The target was a fibrillarin-like rRNA/tRNA 2'-O-methyltransferase, a type of enzyme that methylates ribose in RNA. The site was a surface formed by helices, strands and neighbouring loops, with both hydrophobic and charged side chains.

Target sequence: MIKKSKVFEVYEGRMNKLYTVNLIPGKSVYDESLSRQNNIEYREWNAYSSKLAAAILNKCPNIFLRKNDVVLYLGSSTGTTVSHVSDIVGKEGFVFAVDIAPRVMRDLVFNLEARKNVAPVLADGNNFKALREKVSMVDVIYQDIAQKNQVDIFLNSVNTFMKKDGYAIIAVKARSIDVTRKPKQIFNEIREILQRELTIIDFRELEPYQKDHVMFICKRK

Starting sequence of the 67-residue minibinder: MKTAEELKKEALELYEKLKDIDEVTFEWYAIIKITENWYRFGLITEEERVKRLEDFVKWLKQKLKER

This is the structural model for those sequences.
Amino acid sequence: MIKKSKVFEVYEGRMNKLYTVNLIPGKSVYDESLSRQNNIEYREWNAYSSKLAAAILNKCPNIFLRKNDVVLYLGSSTGTTVSHVSDIVGKEGFVFAVDIAPRVMRDLVFNLEARKNVAPVLADGNNFKALREKVSMVDVIYQDIAQKNQVDIFLNSVNTFMKKDGYAIIAVKARSIDVTRKPKQIFNEIREILQRELTIIDFRELEPYQKDHVMFICKRK
Amino acid sequence: MKTAEELKKEALELYEKLKDIDEVTFEWYAIIKITENWYRFGLITEEERVKRLEDFVKWLKQKLKER
Repeated sequence: MIKKSKVFEVYEGRMNKLYTVNLIPGKSVYDESLSRQNNIEYREWNAYSSKLAAAILNKCPNIFLRKNDVVLYLGSSTGTTVSHVSDIVGKEGFVFAVDIAPRVMRDLVFNLEARKNVAPVLADGNNFKALREKVSMVDVIYQDIAQKNQVDIFLNSVNTFMKKDGYAIIAVKARSIDVTRKPKQIFNEIREILQRELTIIDFRELEPYQKDHVMFICKRK
Repeated sequence: MKTAEELKKEALELYEKLKDIDEVTFEWYAIIKITENWYRFGLITEEERVKRLEDFVKWLKQKLKER
């Protein structure tokens, strides 16, 4: 039986399964299971394919995505997590799905073309001029990129696009920063950098779903 | 002056001729959604909405000339 979880518009079932309500009934995005209960269609949200789902299963009590939120998503890839964010914010919300890689963006467009609340933005996250041409002020920034300077990109994105009362979320893979240092050392350094400019309101390790990954949830000071 | 709906129809006709070009496809799925949402959110006026759609149509015409 699928029921509401503690996280807004996120549902849970047996065996630690997570779900969102399908914005486009009848259509999956990444071959996830579709389940119907009481005339509502749910899409399974796989924590091995989505770092945000992993954070929820690792007891993150709030991901700060709300109905009608406008989201800047940096590192959208082929749209797996973006599609669940799209479900959560709903048809009156919006997701700017940013990625640098044209081939990956082609897949995202194909996978999400029916979703009117998601717009692809092909851009380097460092290129704020290109981003400003398309991206408005947003309620939430979600970042999941592999670039070494990802923390700088994150902080600049917050300063440029985030509304005063917004939230900013960053997923960090230790190996993307430095393959020669221990992950814990890297995460501690990132925490110190983030704390200078932001208030960290939650921190989650993403194992066993994502090895050597953490997620920080932040807001403005 | 053309309406936003007329401009979107014109853009669709041009897109159908250009959709094999990745850049055009990405902009097709982006620009109209973004413009309509900025208008819905009150971030741009109707005049600005029409201007953005006109610019998109001009951009598509330029891409067609370049092939």

All structures and outcomes were computational predictions, and none was measured in the laboratory.

In the starting model, the binder met the target through its second helix. Binder F26 lay against target P102, M105, R106, V109 and L122, while binder D22 and E27 formed salt bridges with target R106 and K134, respectively. Binder Y29 and A30 both touched target P120. Further along, binder K33, I34 and N37 gathered around target F94, and binder W38 and F41 completed the interface.

In trial 1, K33->I appeared strongly detrimental to predicted binding. The lysine had rested against target F94, K116 and A119 and hydrogen-bonded to the backbone of R115 and V118. Isoleucine touched target F94, V118 and A119, but its side chain cannot donate hydrogen bonds, and nonpolar contact was apparently a poor replacement. Binder I34 also lost contact with target F94, while binder A30 reached target K134.

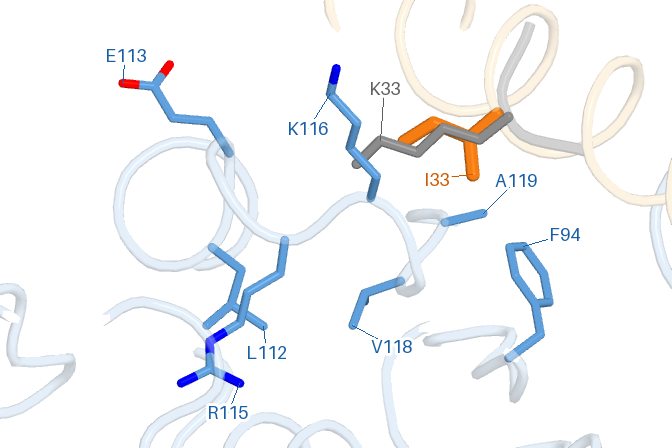
K33->I beside target F94, R115, V118 and A119, with the old side chain in gray, the new one in orange and target residues in blue. In every panel, a dashed line is a polar contact in that particular model; the discussion ignores those that don't recur across predictions.

For F26->H with E27->S, in trial 2, predicted binding was far lower. The variant could not be placed reliably on the target, so its contacts were unknown. It put a smaller, polar ring at a largely hydrophobic patch and removed the acid that had paired with target K134. Either change could have been responsible.

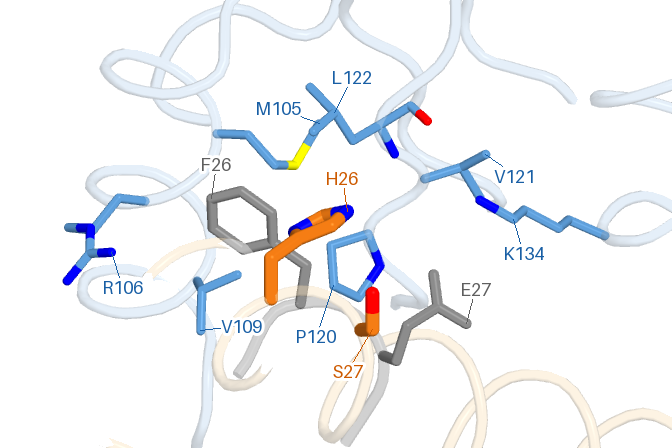
F26->H and E27->S with target M105, R106, V109, L122 and K134.

Under the D22->N and F26->H variant of trial 3, interaction was predicted to be strongly disfavoured. Again, no dependable binding geometry emerged. Asparagine lacks the charge that had linked binder D22 to target R106. The recurrence of F26->H cast suspicion on the histidine, although it was never tested alone.

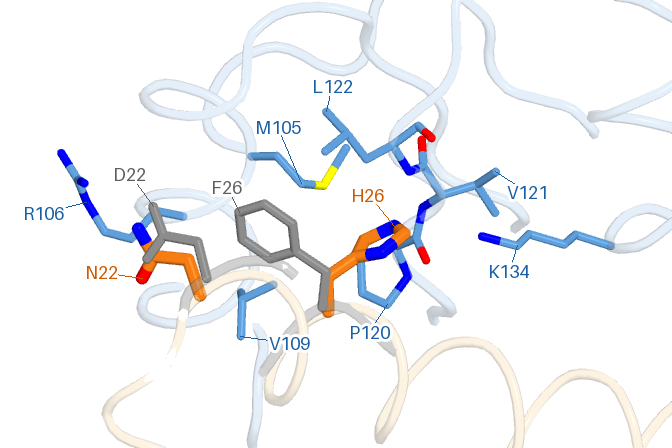
D22->N and F26->H with target M105, R106, V109 and L122.

In trial 4, T25->D with F26->A appeared highly damaging to modelled binding. Binder T25 had only grazed target R106 and V109, whereas F26 had made broad contact that a methyl group could hardly reproduce. Loss of the ring was a plausible cause, but the variant's placement was uncertain and the aspartate may have contributed.

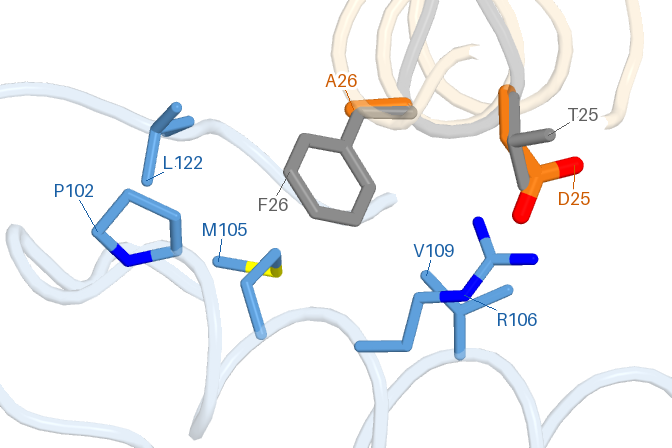
T25->D and F26->A, overlaid on the parent pose, with target P102, M105, R106, V109 and L122.

For K33->Y, in trial 5, computed binding was much lower. Tyrosine kept the contacts with target F94, K116 and A119, but hydrogen-bonded to the backbone of E113 instead of R115 and V118. This suggested that the lysine's charge or hydrogen-bonding pattern mattered more than its packing.

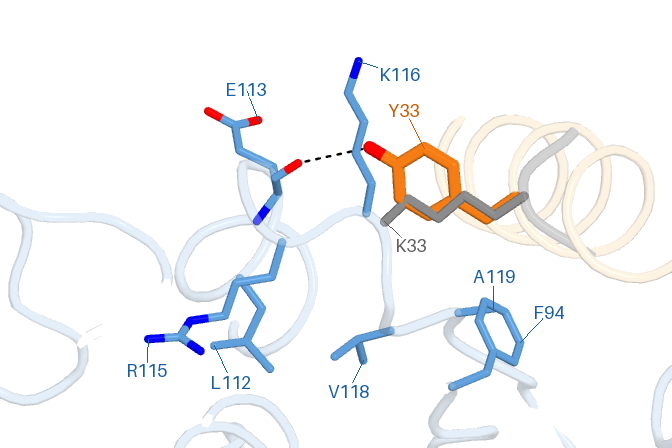
K33->Y with target F94, E113, K116 and A119.

With K33->H, in trial 6, the modelled interaction was heavily disfavoured. Histidine still touched target F94 and K116 and bonded to the backbone of V118, but lost R115 and A119. Being shorter and mostly neutral, it probably could not engage this loop as lysine had. A new contact between binder W38 and target V135 did not compensate.

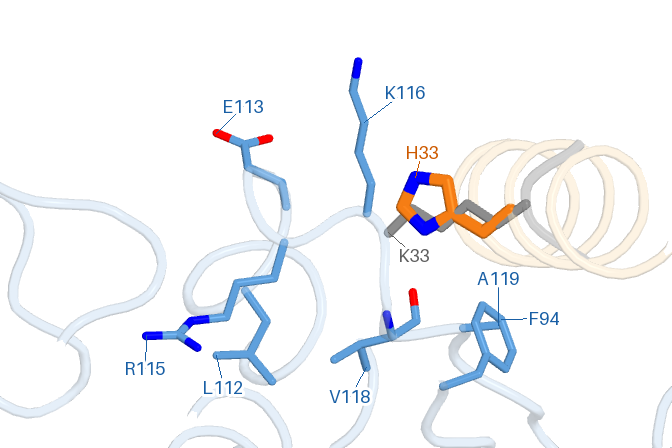
K33->H with target F94, R115, K116 and V118.

In trial 7, A30->N appeared severely detrimental to predicted binding. The alanine had sat against target P120, and the variant had no trustworthy pose for comparison. A larger, polar amide may have been hard to accommodate so close to the target. The starting design therefore remained the parent sequence.

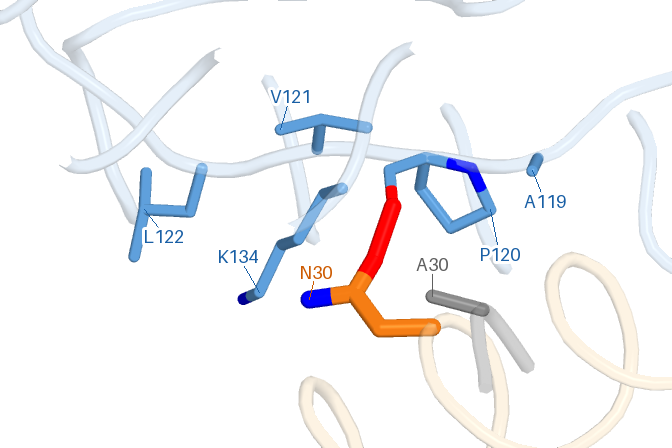
A30->N with target A119, P120, V121 and K134.

For I21->L with N37->H, in trial 8, predicted binding was higher. Binder position 21 lay in a loop and made no persistent target contact as either residue. Histidine at 37 rested on target F94, as asparagine had, and its ring may have suited that aromatic neighbour better. Elsewhere, binder A30 gained contact with target K134, binder F41 moved from target V70 to E92, and binder K33 lost its packing against target K116. Neither substitution could be credited alone, and both entered the parent sequence.

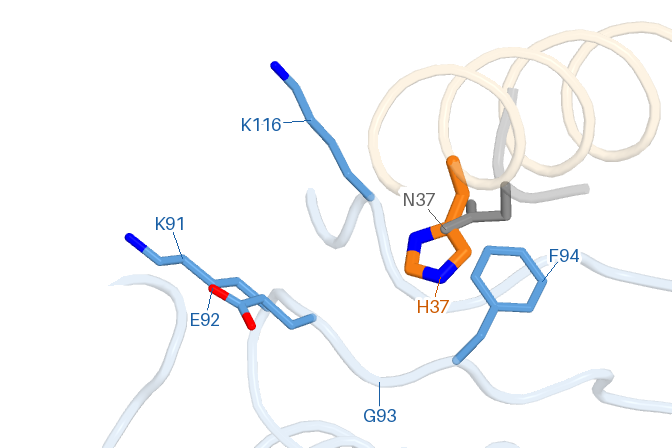
N37->H with target E92, F94 and K116.

Under the K33->R variant of trial 9, interaction was predicted to be favoured. In the model of the parent sequence, lysine had touched target A119 and hydrogen-bonded to the backbone of L112, E113, R115 and V118. Arginine kept the bonds to E113, R115 and V118 and lay against target F94 and K116. Its flat guanidinium group probably preserved a positively charged donor for the backbone carbonyls while offering more surface for packing. The substitution was carried forward.

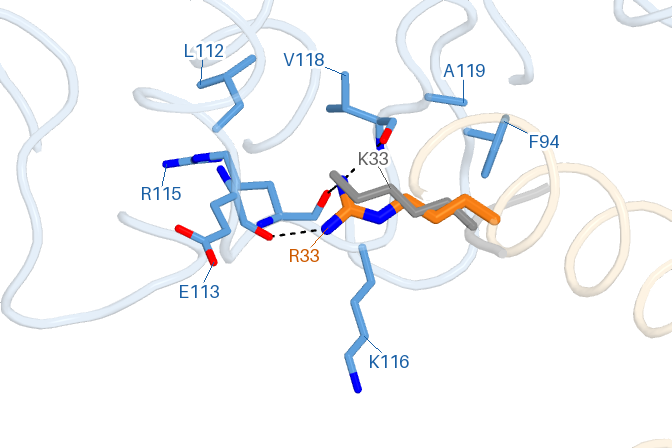
K33->R with target F94, E113, R115, K116 and V118.

In trial 10, W38->E with F41->A appeared beneficial to computed binding. The tryptophan had leaned on target K134 and S136, which glutamate only brushed. Binder F41 had been in marginal contact with target E92, and alanine made no lasting contact. The contacts did not explain the gain, although an acid near target K134 might have been electrostatically favourable. Both substitutions joined the parent sequence.

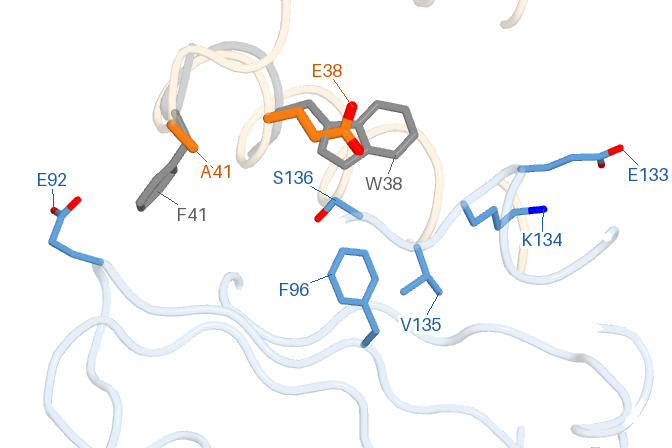
W38->E and F41->A with target E92, K134 and S136.

For F26->E with A30->Y, in trial 11, predicted binding was lower. Glutamate retained target M105 and L122 but lost P102, R106 and V109. Tyrosine kept the alanine's contact with target K134, bonded to its backbone and reached V121. Meanwhile, binder Y29 lost its hydrogen bond to target E113, and binder I34 lost target A119 and K134. A charge on the hydrophobic patch, disturbance from the bulky tyrosine, or both may have outweighed the new contacts.

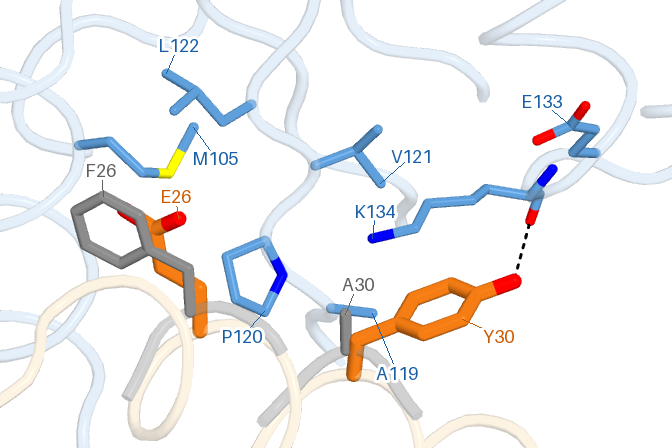
F26->E and A30->Y with target M105, V121, L122 and K134.

With F26->Q and E27->K, in trial 12, the computed interaction was strongly disfavoured. Of the target residues that phenylalanine had covered, glutamine touched only M105. Lysine at 27 abolished the salt bridge to target K134 and found no stable partner. Binder A30 also lost target K134, and binder I34 lost target F94. Reduced hydrophobic contact and the charge reversal could both have contributed.

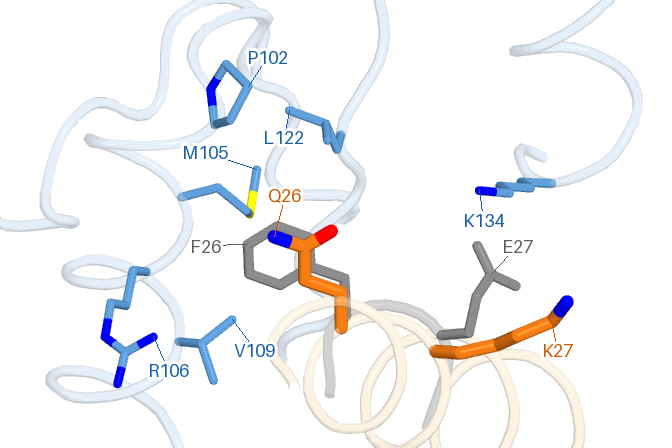
F26->Q and E27->K with target P102, M105, V109, L122 and K134.

In trial 13, R33->F with H37->N appeared very harmful to predicted binding. The model gave no reliable arrangement of the complex. A phenylalanine side chain cannot make the arginine's hydrogen bonds to the target backbone, and H37->N reversed part of trial 8. Because asparagine had been compatible with the starting interface, position 33 was the likelier cause, though this was not isolated.

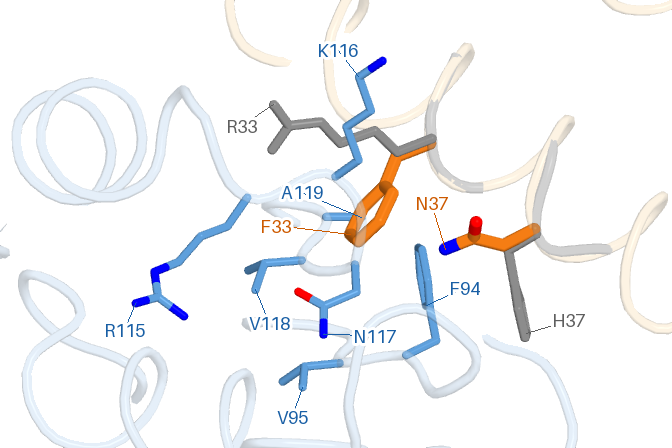
R33->F and H37->N, overlaid on the parent pose, with target F94, R115, K116 and V118.

For R33->D, in trial 14, modelled binding was far lower. Aspartate still touched target F94 and K116, but the hydrogen bonds to the backbone of E113, R115 and V118 disappeared. A short carboxylate cannot donate to backbone carbonyls and was probably repelled by them.

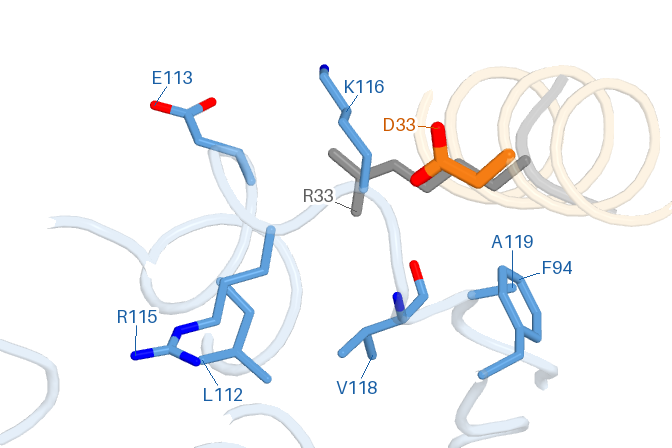
R33->D with target F94, E113, R115, K116 and V118.

Under the R33->E variant of trial 15, interaction was predicted to be greatly disfavoured. Glutamate kept the contacts with target F94 and K116 and formed a salt bridge with K116, yet it too lost the backbone hydrogen bonds. Pairing with a nearby charge apparently could not replace them.

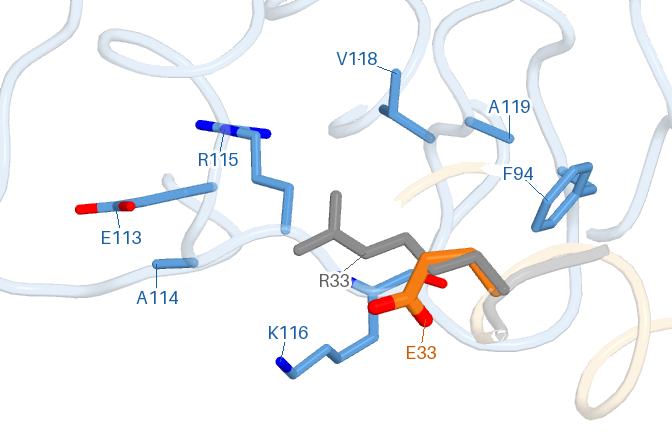
R33->E with target F94, R115, K116 and V118.

The best design overall was that of trial 10, which carried I21->L, K33->R, N37->H, W38->E and F41->A. Its interface was modelled with confidence, and its predicted binding was far better than that of the starting design.

Final sequence: MKTAEELKKEALELYEKLKDLDEVTFEWYAIIRITEHEYRAGLITEEERVKRLEDFVKWLKQKLKER

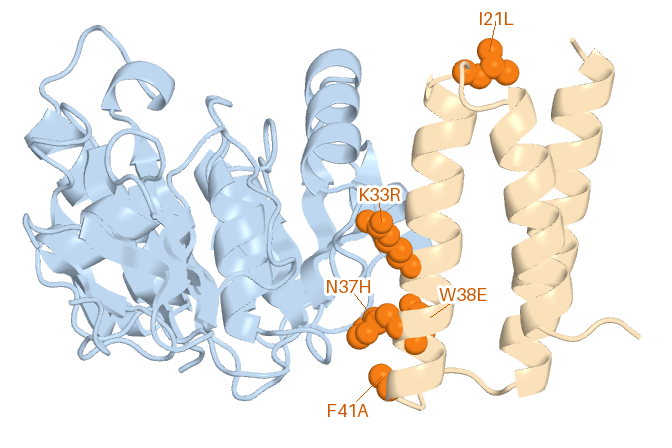
The final complex, with the target in pale blue, the binder in pale orange and side chains that differ from the start as orange spheres.

Taken together, the predictions favoured a helix anchored at binder positions 26 and 33. The clearest evidence was at 33, which called for a long, positively charged hydrogen-bond donor, arginine ahead of lysine, directed at the backbone of target E113, R115 and V118. Branched, aromatic and acidic replacements all fared much worse. At 26, the predictions favoured phenylalanine against target P102, M105, R106, V109 and L122. Every variant with a small, polar or charged residue there did worse, although each carried a second substitution.

Around these anchors, the favoured design kept acids at 22 and 27 facing target R106 and K134, tyrosine at 29 against target V109, E113 and P120, and isoleucine at 34 against target F94, F96, A119 and K134. None of these was varied alone. A small residue was preferred at 30, where asparagine was best avoided. Histidine at 37, beside target F94, accompanied a predicted gain, and large aromatic side chains at 38 and 41 appeared dispensable.